The target is a DUF4318 domain-containing protein from unclassified Bacillota.

Target sequence: MLKEFKELFSKLTTGVITIELDERYDDKTDLTNAVALYLTEEGSQCEVIDKDTIVVDGFHYTVNEKIIYSRIPFQQVVLRKIKE

Starting minibinder: HLSEKELMFILGFNLLRFFSLFKQGMATKKDIIEMLGIAEFFKHKFKSKKVKEIVERFKELLQKYYNGEVSDIQFDSQFTDLMEQFIKEIEAQ

Backbone model:
């Protein structure tokens, strides 16, 4: 029971988070800056360190656009925690 | 009659189910209210002061998230920390 519980918890701690932005951004740097601004307005401490990489509250994340197959006016963004 | 350890596992899996919904961007305000109710129910069943305190901290975090007082990133980090503490208490049983 404990082993199964810890394994499920471990899978959930991969640090994948989905965010929705009000606008679509074609440039990766512009997208990453928009994510940092969004998270800062939500109360997080953010620093952009590369075109697709941010530090949020002391943790490093990659920023990627989530593929959307419908016509919507907003953009979904996936933050993946860098394990190293 | 369920042991305290068994009750902790039941609560723990409910917390992880909620956390899974949260990680997928699918947790609603209704899901938060339901999880708060579950946490309150189990808090009264536990005898350990440490376990009760951890459950109360889960409730406080869920309430803050419901009220918009913590961000998604802050909620993720704080929930993870509380779950690590909860696991330590399961191991101590």
């Amino acid at each position: 029971m404990l082993k199964e519980f810890k394994e499920l918890f471990s899978k959930l701690t991969t640090g994948v988070i989905t965010i929705e932005l009000d606008e679509r951004y074609d440039d990766k740097t512009d997208l990453t800056n928009a994510v940092a601004l969004y998270l800062t307005e939500e109360g997080s401490q953010c620093e952009v360190i590369d075109k697709d990489t941010i530090v949020v509250d002391g943790f490093h994340y990659t920023v990627n656009e989530k593929i959307i197959y419908s016509r919507i006016p907003f953009q979904q963004v996936v933050l993946r925690k860098i394990k190293e | 009659h369920l042991s305290e350890k068994e009750l902790m596992f039941i609560l723990g899996f409910n917390l992880l189910r909620f956390f899974s919904l949260f990680k997928q961007g699918m947790a609603t305000k209704k899901d938060i209210i339901e999880m708060l109710g579950i946490a309150e129910f189990f808090k009264h069943k536990f005898k350990s002061k440490k376990v009760k305190e951890i459950v109360e901290r889960f409730k406080e975090l869920l309430q803050k998230y419901y009220n918009g007082e913590v961000s998604d990133i802050q909620f993720d980090s704080q929930f993870t920390d509380l779950m690590e503490q909860f696991i330590k208490e399961i191991e101590a049983q």

All structures and effects described here come from computation, not from experiment.

The first mutant has lysine in place of Met26, in a binder loop. The starting design has no reliable pose on the target, so its residues have no known partners. The change is predicted to be neutral for binding. The pose remains uncertain, and the starting design stays the current lead.

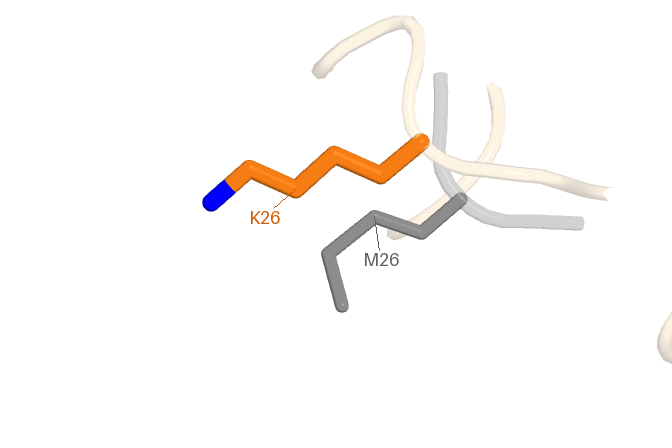
Lysine in place of binder Met26, with the old side chain gray and the new one orange; target residues, blue in the close-ups, are too distant to appear here. Here and below, any dashes link polar atoms that lie close in one sampled model; some don't hold up in repeat predictions, and the text doesn't count them.

The next mutant puts phenylalanine in place of Ser20, in the binder's first helix. The mutation is expected to leave affinity about where it was. The added aromatic ring yields no dependable pose and is not kept.

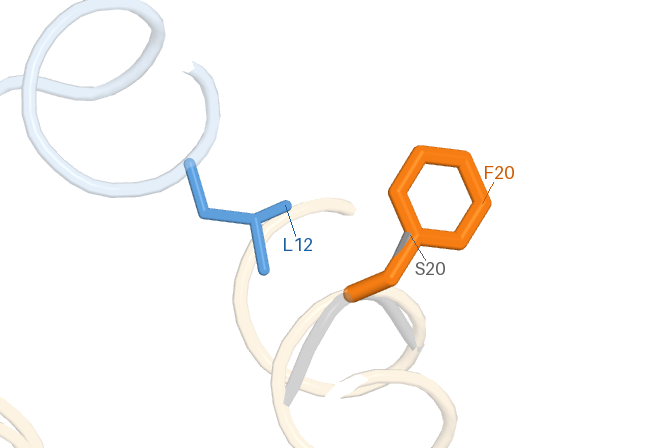
Phenylalanine in place of Ser20, with the old binder laid onto the new pose beside target Leu12.

Tyrosine in place of Glu84 removes a negative charge from the binder's fourth helix. The mutant shows essentially unchanged binding in the model. Its placement is still unresolved, and Glu84 stays.

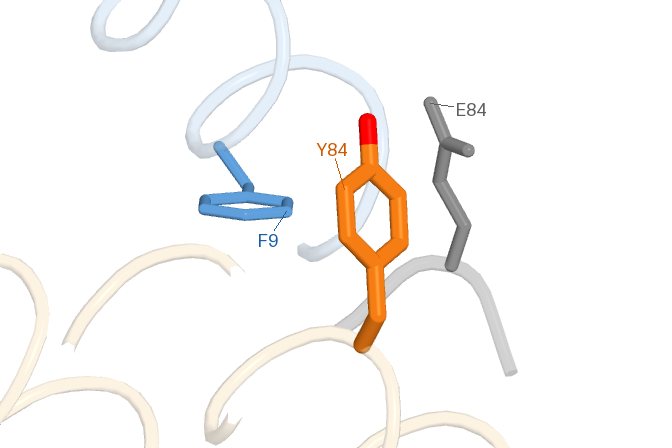
Tyrosine in place of Glu84, with target Phe9.

Tyrosine in place of Phe86 adds a hydroxyl to a ring in the same helix. The modelled complex is about equally stable. The tyrosine finds no consistent partner on the target, which may be why it matters so little, and it is dropped.

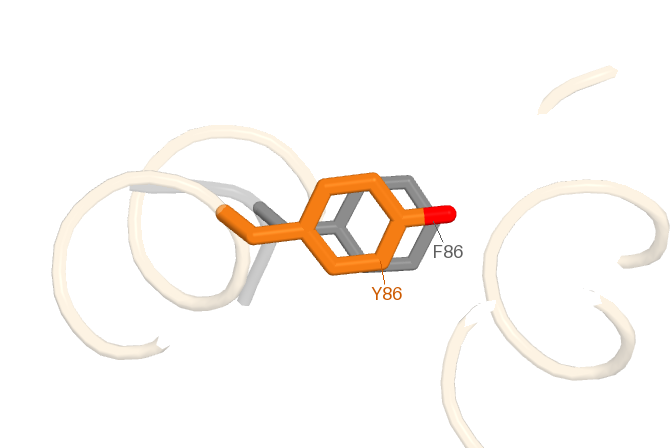
Tyrosine in place of Phe86, with no target residue near enough to draw.

One mutant combines tryptophan in place of binder Phe9, in the first helix, with phenylalanine in place of Ile73, in the fourth. It is predicted to preserve affinity. The larger rings do not settle the pose, and neither is kept.

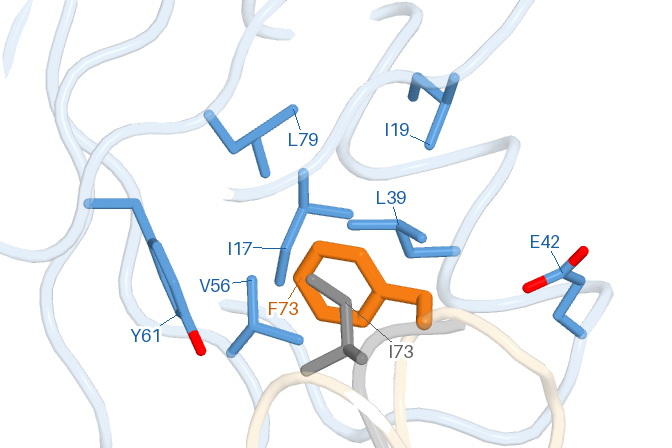
Phenylalanine in place of Ile73, with target residues including Ile17, Val56, Tyr61 and Leu79.

Another pairs isoleucine in place of Gly12, in the binder's first helix, with phenylalanine in place of Asp76, in the fourth. Together the changes are computed to be neutral for binding. There is again no trustworthy pose to interpret, and the starting design remains the current lead.

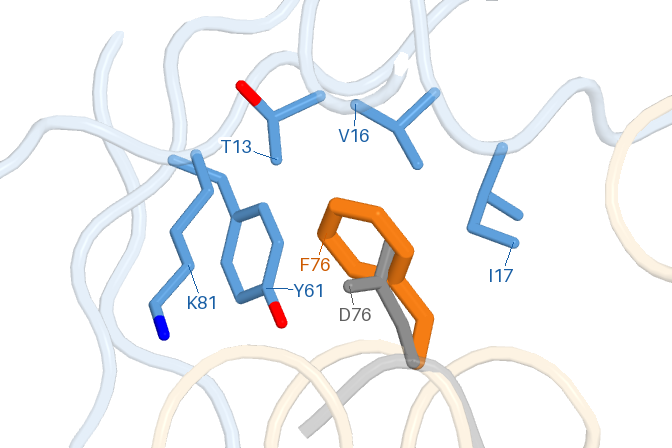
Phenylalanine in place of Asp76, with target Thr13, Val16, Ile17, Tyr61 and Lys81.

Isoleucine in place of Asp72 removes an acid, with no established partner, from the start of the binder's fourth helix. The mutation greatly boosts predicted affinity. The binder now takes a defined pose, in which Ile72 rests against target Glu42 and hydrogen-bonds to it through the binder's backbone. The aspartate probably repelled that glutamate, whereas an uncharged side chain can lie along it. This mutant becomes the current lead.

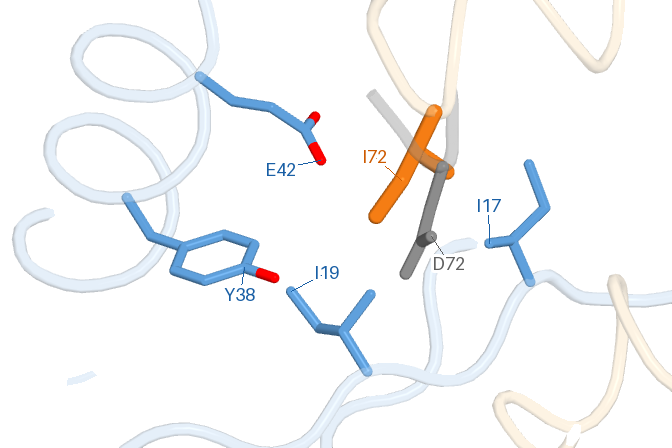
Isoleucine in place of Asp72, with target Ile17, Ile19, Tyr38 and Glu42.

Next comes tryptophan in place of the neighbouring Ile73, which in the current lead sits against Val56 and Tyr61 on the target's strands. The mutant shows sharply reduced binding in the model. The defined pose is lost, perhaps because the indole is too bulky for this site. The earlier phenylalanine here says little about fit, since that design had no pose to lose. Ile73 stays.

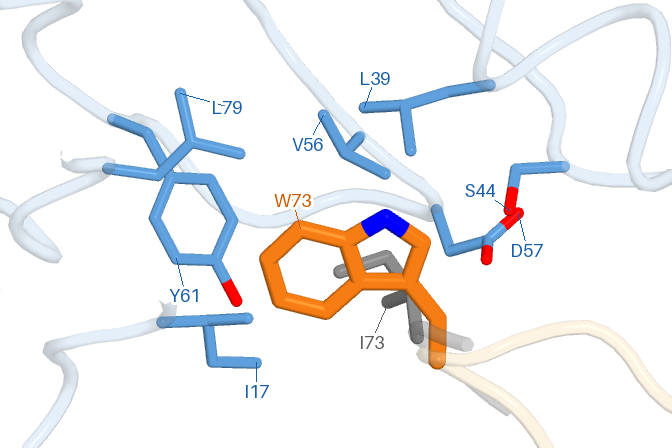
Tryptophan in place of Ile73, with target residues including Ile17, Leu39, Val56, Tyr61 and Leu79.

The following mutant has asparagine in place of binder Phe9 and leucine in place of Ile87, in the fourth helix. The phenylalanine covers target Met1, Leu2 and Phe5, and the isoleucine meets target Phe5, Lys6 and Phe9. The predicted complex is less stable. Asn9 only grazes Met1, Leu87 loses target Phe9, and binder Leu16 leaves target Leu12, though binder Glu91 gains Leu2 and Lys6. Poorer cover of the target's nonpolar helix face is the likely cost, but it cannot be assigned to either change alone. Both are dropped.

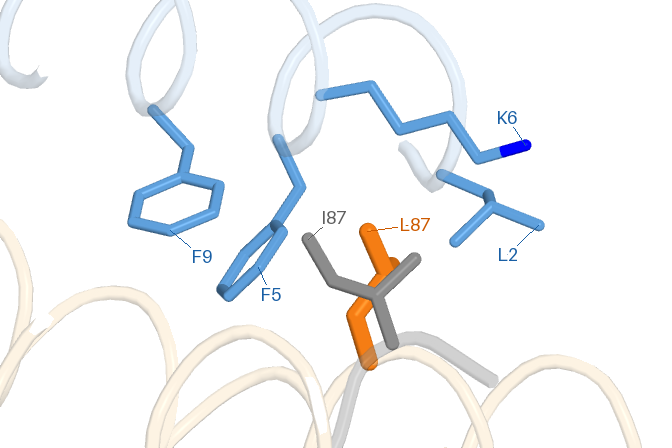
Leucine in place of Ile87, with target Leu2, Phe5, Lys6 and Phe9.

Histidine in place of Ser77 enlarges a residue of the binder's fourth helix that only brushes target Phe59. The mutant is predicted to enhance affinity. His77 lies against target Phe59 and Lys81 and forms a hydrogen bond with Tyr61. The imidazole seems to suit this spot because it offers both a flat surface and polar nitrogens, at a reach serine lacks. This becomes the current lead.

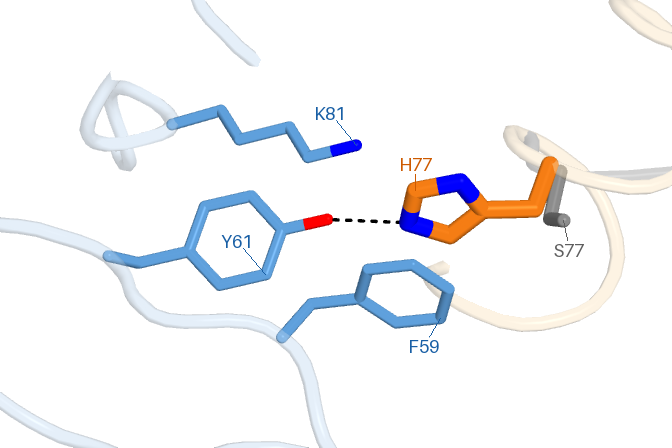
Histidine in place of Ser77, with target Phe59, Tyr61 and Lys81.

Methionine in place of Asp76 alters the adjacent binder residue, which touches Ile17 on a target strand. The change is predicted to hurt binding badly. Met76 still touches Ile17. Binder Phe22 and Ile72 join it there, while binder Lys23 leaves Ile17 and hydrogen-bonds to the backbone of target Val16. These contacts do not explain so large a loss, and Asp76 stays.

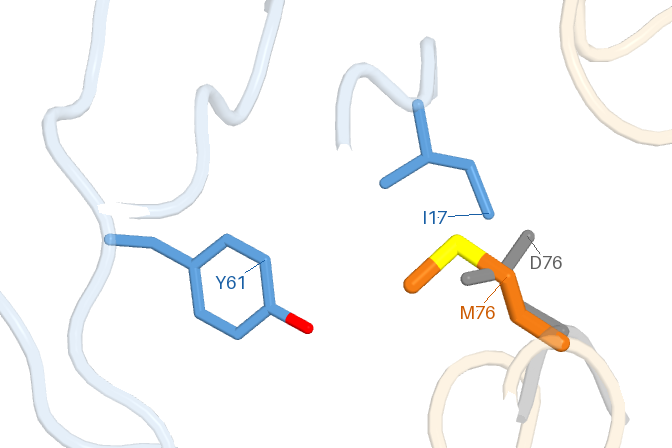
Methionine in place of Asp76, with target Ile17 and Tyr61.

In the binder's first helix, valine in place of Phe13 comes with isoleucine in place of Leu16. Phe13 contacts target Met1, Phe5 and Leu8, while Leu16 contacts target Phe5, Leu8, Phe9 and Leu12. The pair compromises computed affinity. Val13 hardly reaches Phe5, and neither new residue meets Leu8. Binder Ile90 and Glu91 pick up target Leu2, and Lys23 loses target Ile17. The beta-branched replacements probably fill the hydrophobic face less well and may also favor the helix less. Neither is kept.

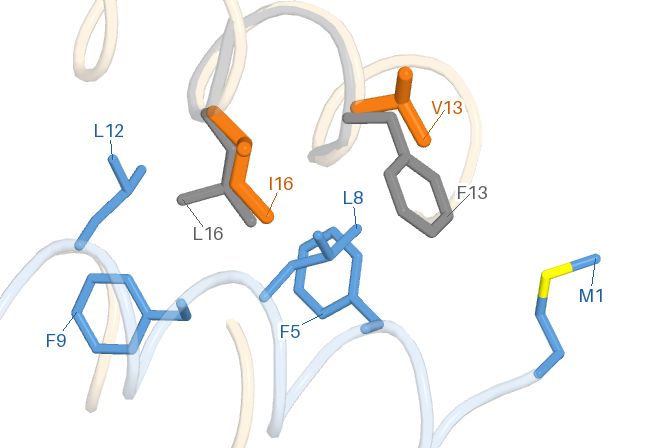
Valine in place of Phe13 and isoleucine in place of Leu16, with target Met1, Phe5, Leu8, Phe9 and Leu12.

In the fourth helix, methionine in place of Ile73 comes with glutamate in place of Met83. Ile73 touches target Val56 and Tyr61, and Met83 touches target Phe5 and Phe9. The mutant shows much weaker binding in the model. Met73 keeps the old partners and adds target Ile17 and Leu79, but Glu83 retains only Phe9. Binder His77 also loses its hydrogen bond to Tyr61 and its contact with Lys81. A charge against aromatic rings could be responsible, as could the longer residue 73 disturbing His77. The current lead is unchanged.

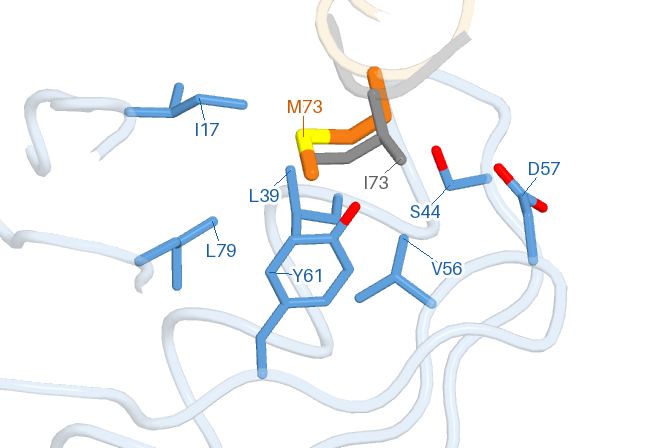
Methionine in place of Ile73, with target residues including Ile17, Val56, Tyr61 and Leu79.

Proline in place of Ile87 changes the binder residue lying against target Phe5, Lys6 and Phe9. The complex is computed to be far less stable. Pro87 misses target Phe9, as leucine did, and binder Phe9 comes away from target Phe5. Proline lacks the amide hydrogen a helix needs, so distortion of the fourth helix probably adds to the lost packing. Ile87 stays.

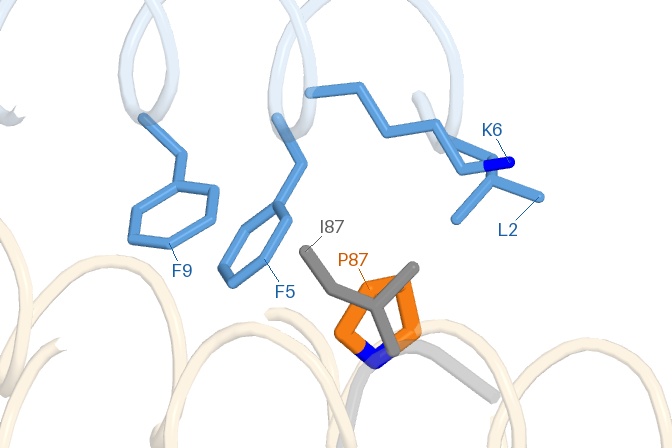
Proline in place of Ile87, with target Leu2, Phe5, Lys6 and Phe9.

Valine in place of Ile90 trims a residue near the end of that helix, in only light contact with target Leu2 and Phe5. The mutant is expected to preserve affinity. Val90 still skims Leu2, and binder Glu91 now rests on it. The position appears too peripheral for the trim to matter, and the change is not carried forward.

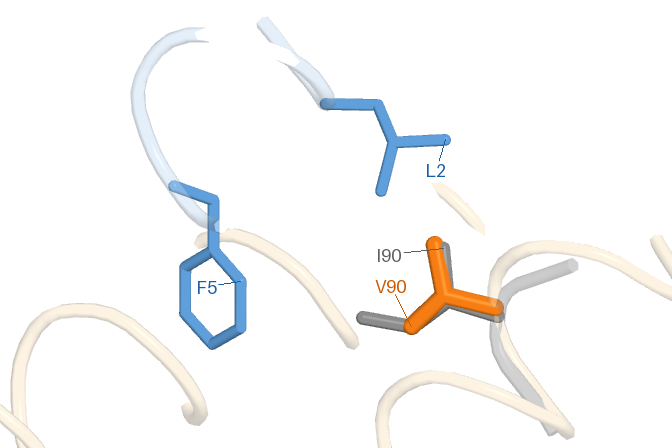
Valine in place of Ile90, with target Leu2 and Phe5.

Tryptophan in place of Phe19, in the binder's first helix, is combined with isoleucine in place of Thr80, in the fourth. Phe19 touches target Leu12, and Thr80 touches target Phe9. The changes are predicted to help binding. Trp19 spans target Phe9, Leu12 and Thr13, Ile80 meets Thr13 instead of Phe9, and binder Lys23 gains hydrogen bonds to the backbone of target Thr13 and Gly15. Fuller cover of the end of the target's helix is a plausible reason, though the share of each change is unknown. Both are kept.

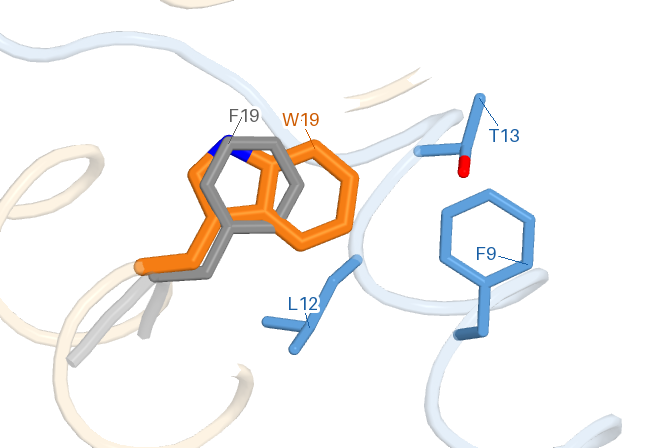
Tryptophan in place of Phe19, with target Phe9, Leu12 and Thr13.

That mutant is the best design overall, carrying Trp19, Ile72, His77 and Ile80. It has a well-defined modelled interface and is predicted to bind far better than the starting design.

Final sequence: HLSEKELMFILGFNLLRFWSLFKQGMATKKDIIEMLGIAEFFKHKFKSKKVKEIVERFKELLQKYYNGEVSIIQFDHQFIDLMEQFIKEIEAQ

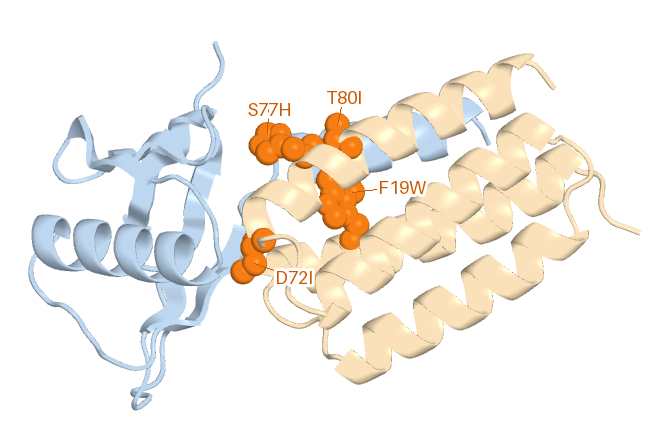
The final complex, with the target pale blue, the binder pale orange and the side chains that differ from the start as orange spheres.

The predictions favor a binder that covers two parts of this target. One is the largely nonpolar N-terminal stretch of Met1, Leu2, Phe5, Leu8, Phe9, Leu12 and Thr13. It is best met by sizeable hydrophobic side chains: binder Phe9, Phe13, Leu16 and Trp19 from the first helix, and Ile80, Met83 and Ile87 from the fourth. At its edges, binder Lys23 hydrogen-bonds to the target backbone at Leu12, Thr13 and Gly15, and binder Glu91 forms a salt bridge with target Lys6.

The other part comprises the target's strands and nearby Glu42. Here the models favor an uncharged isoleucine at binder position 72 beside Glu42, a compact isoleucine at 73 against Val56 and Tyr61, and a histidine at 77 that can both pack and hydrogen-bond to Tyr61. They also prefer aspartate to methionine at 76, for reasons that remain unclear.

The predictions argue against an acid at binder position 72, tryptophan at 73 and proline at 87. On the less direct evidence of paired changes, they also disfavor smaller, polar or charged residues facing the target's hydrophobic helix.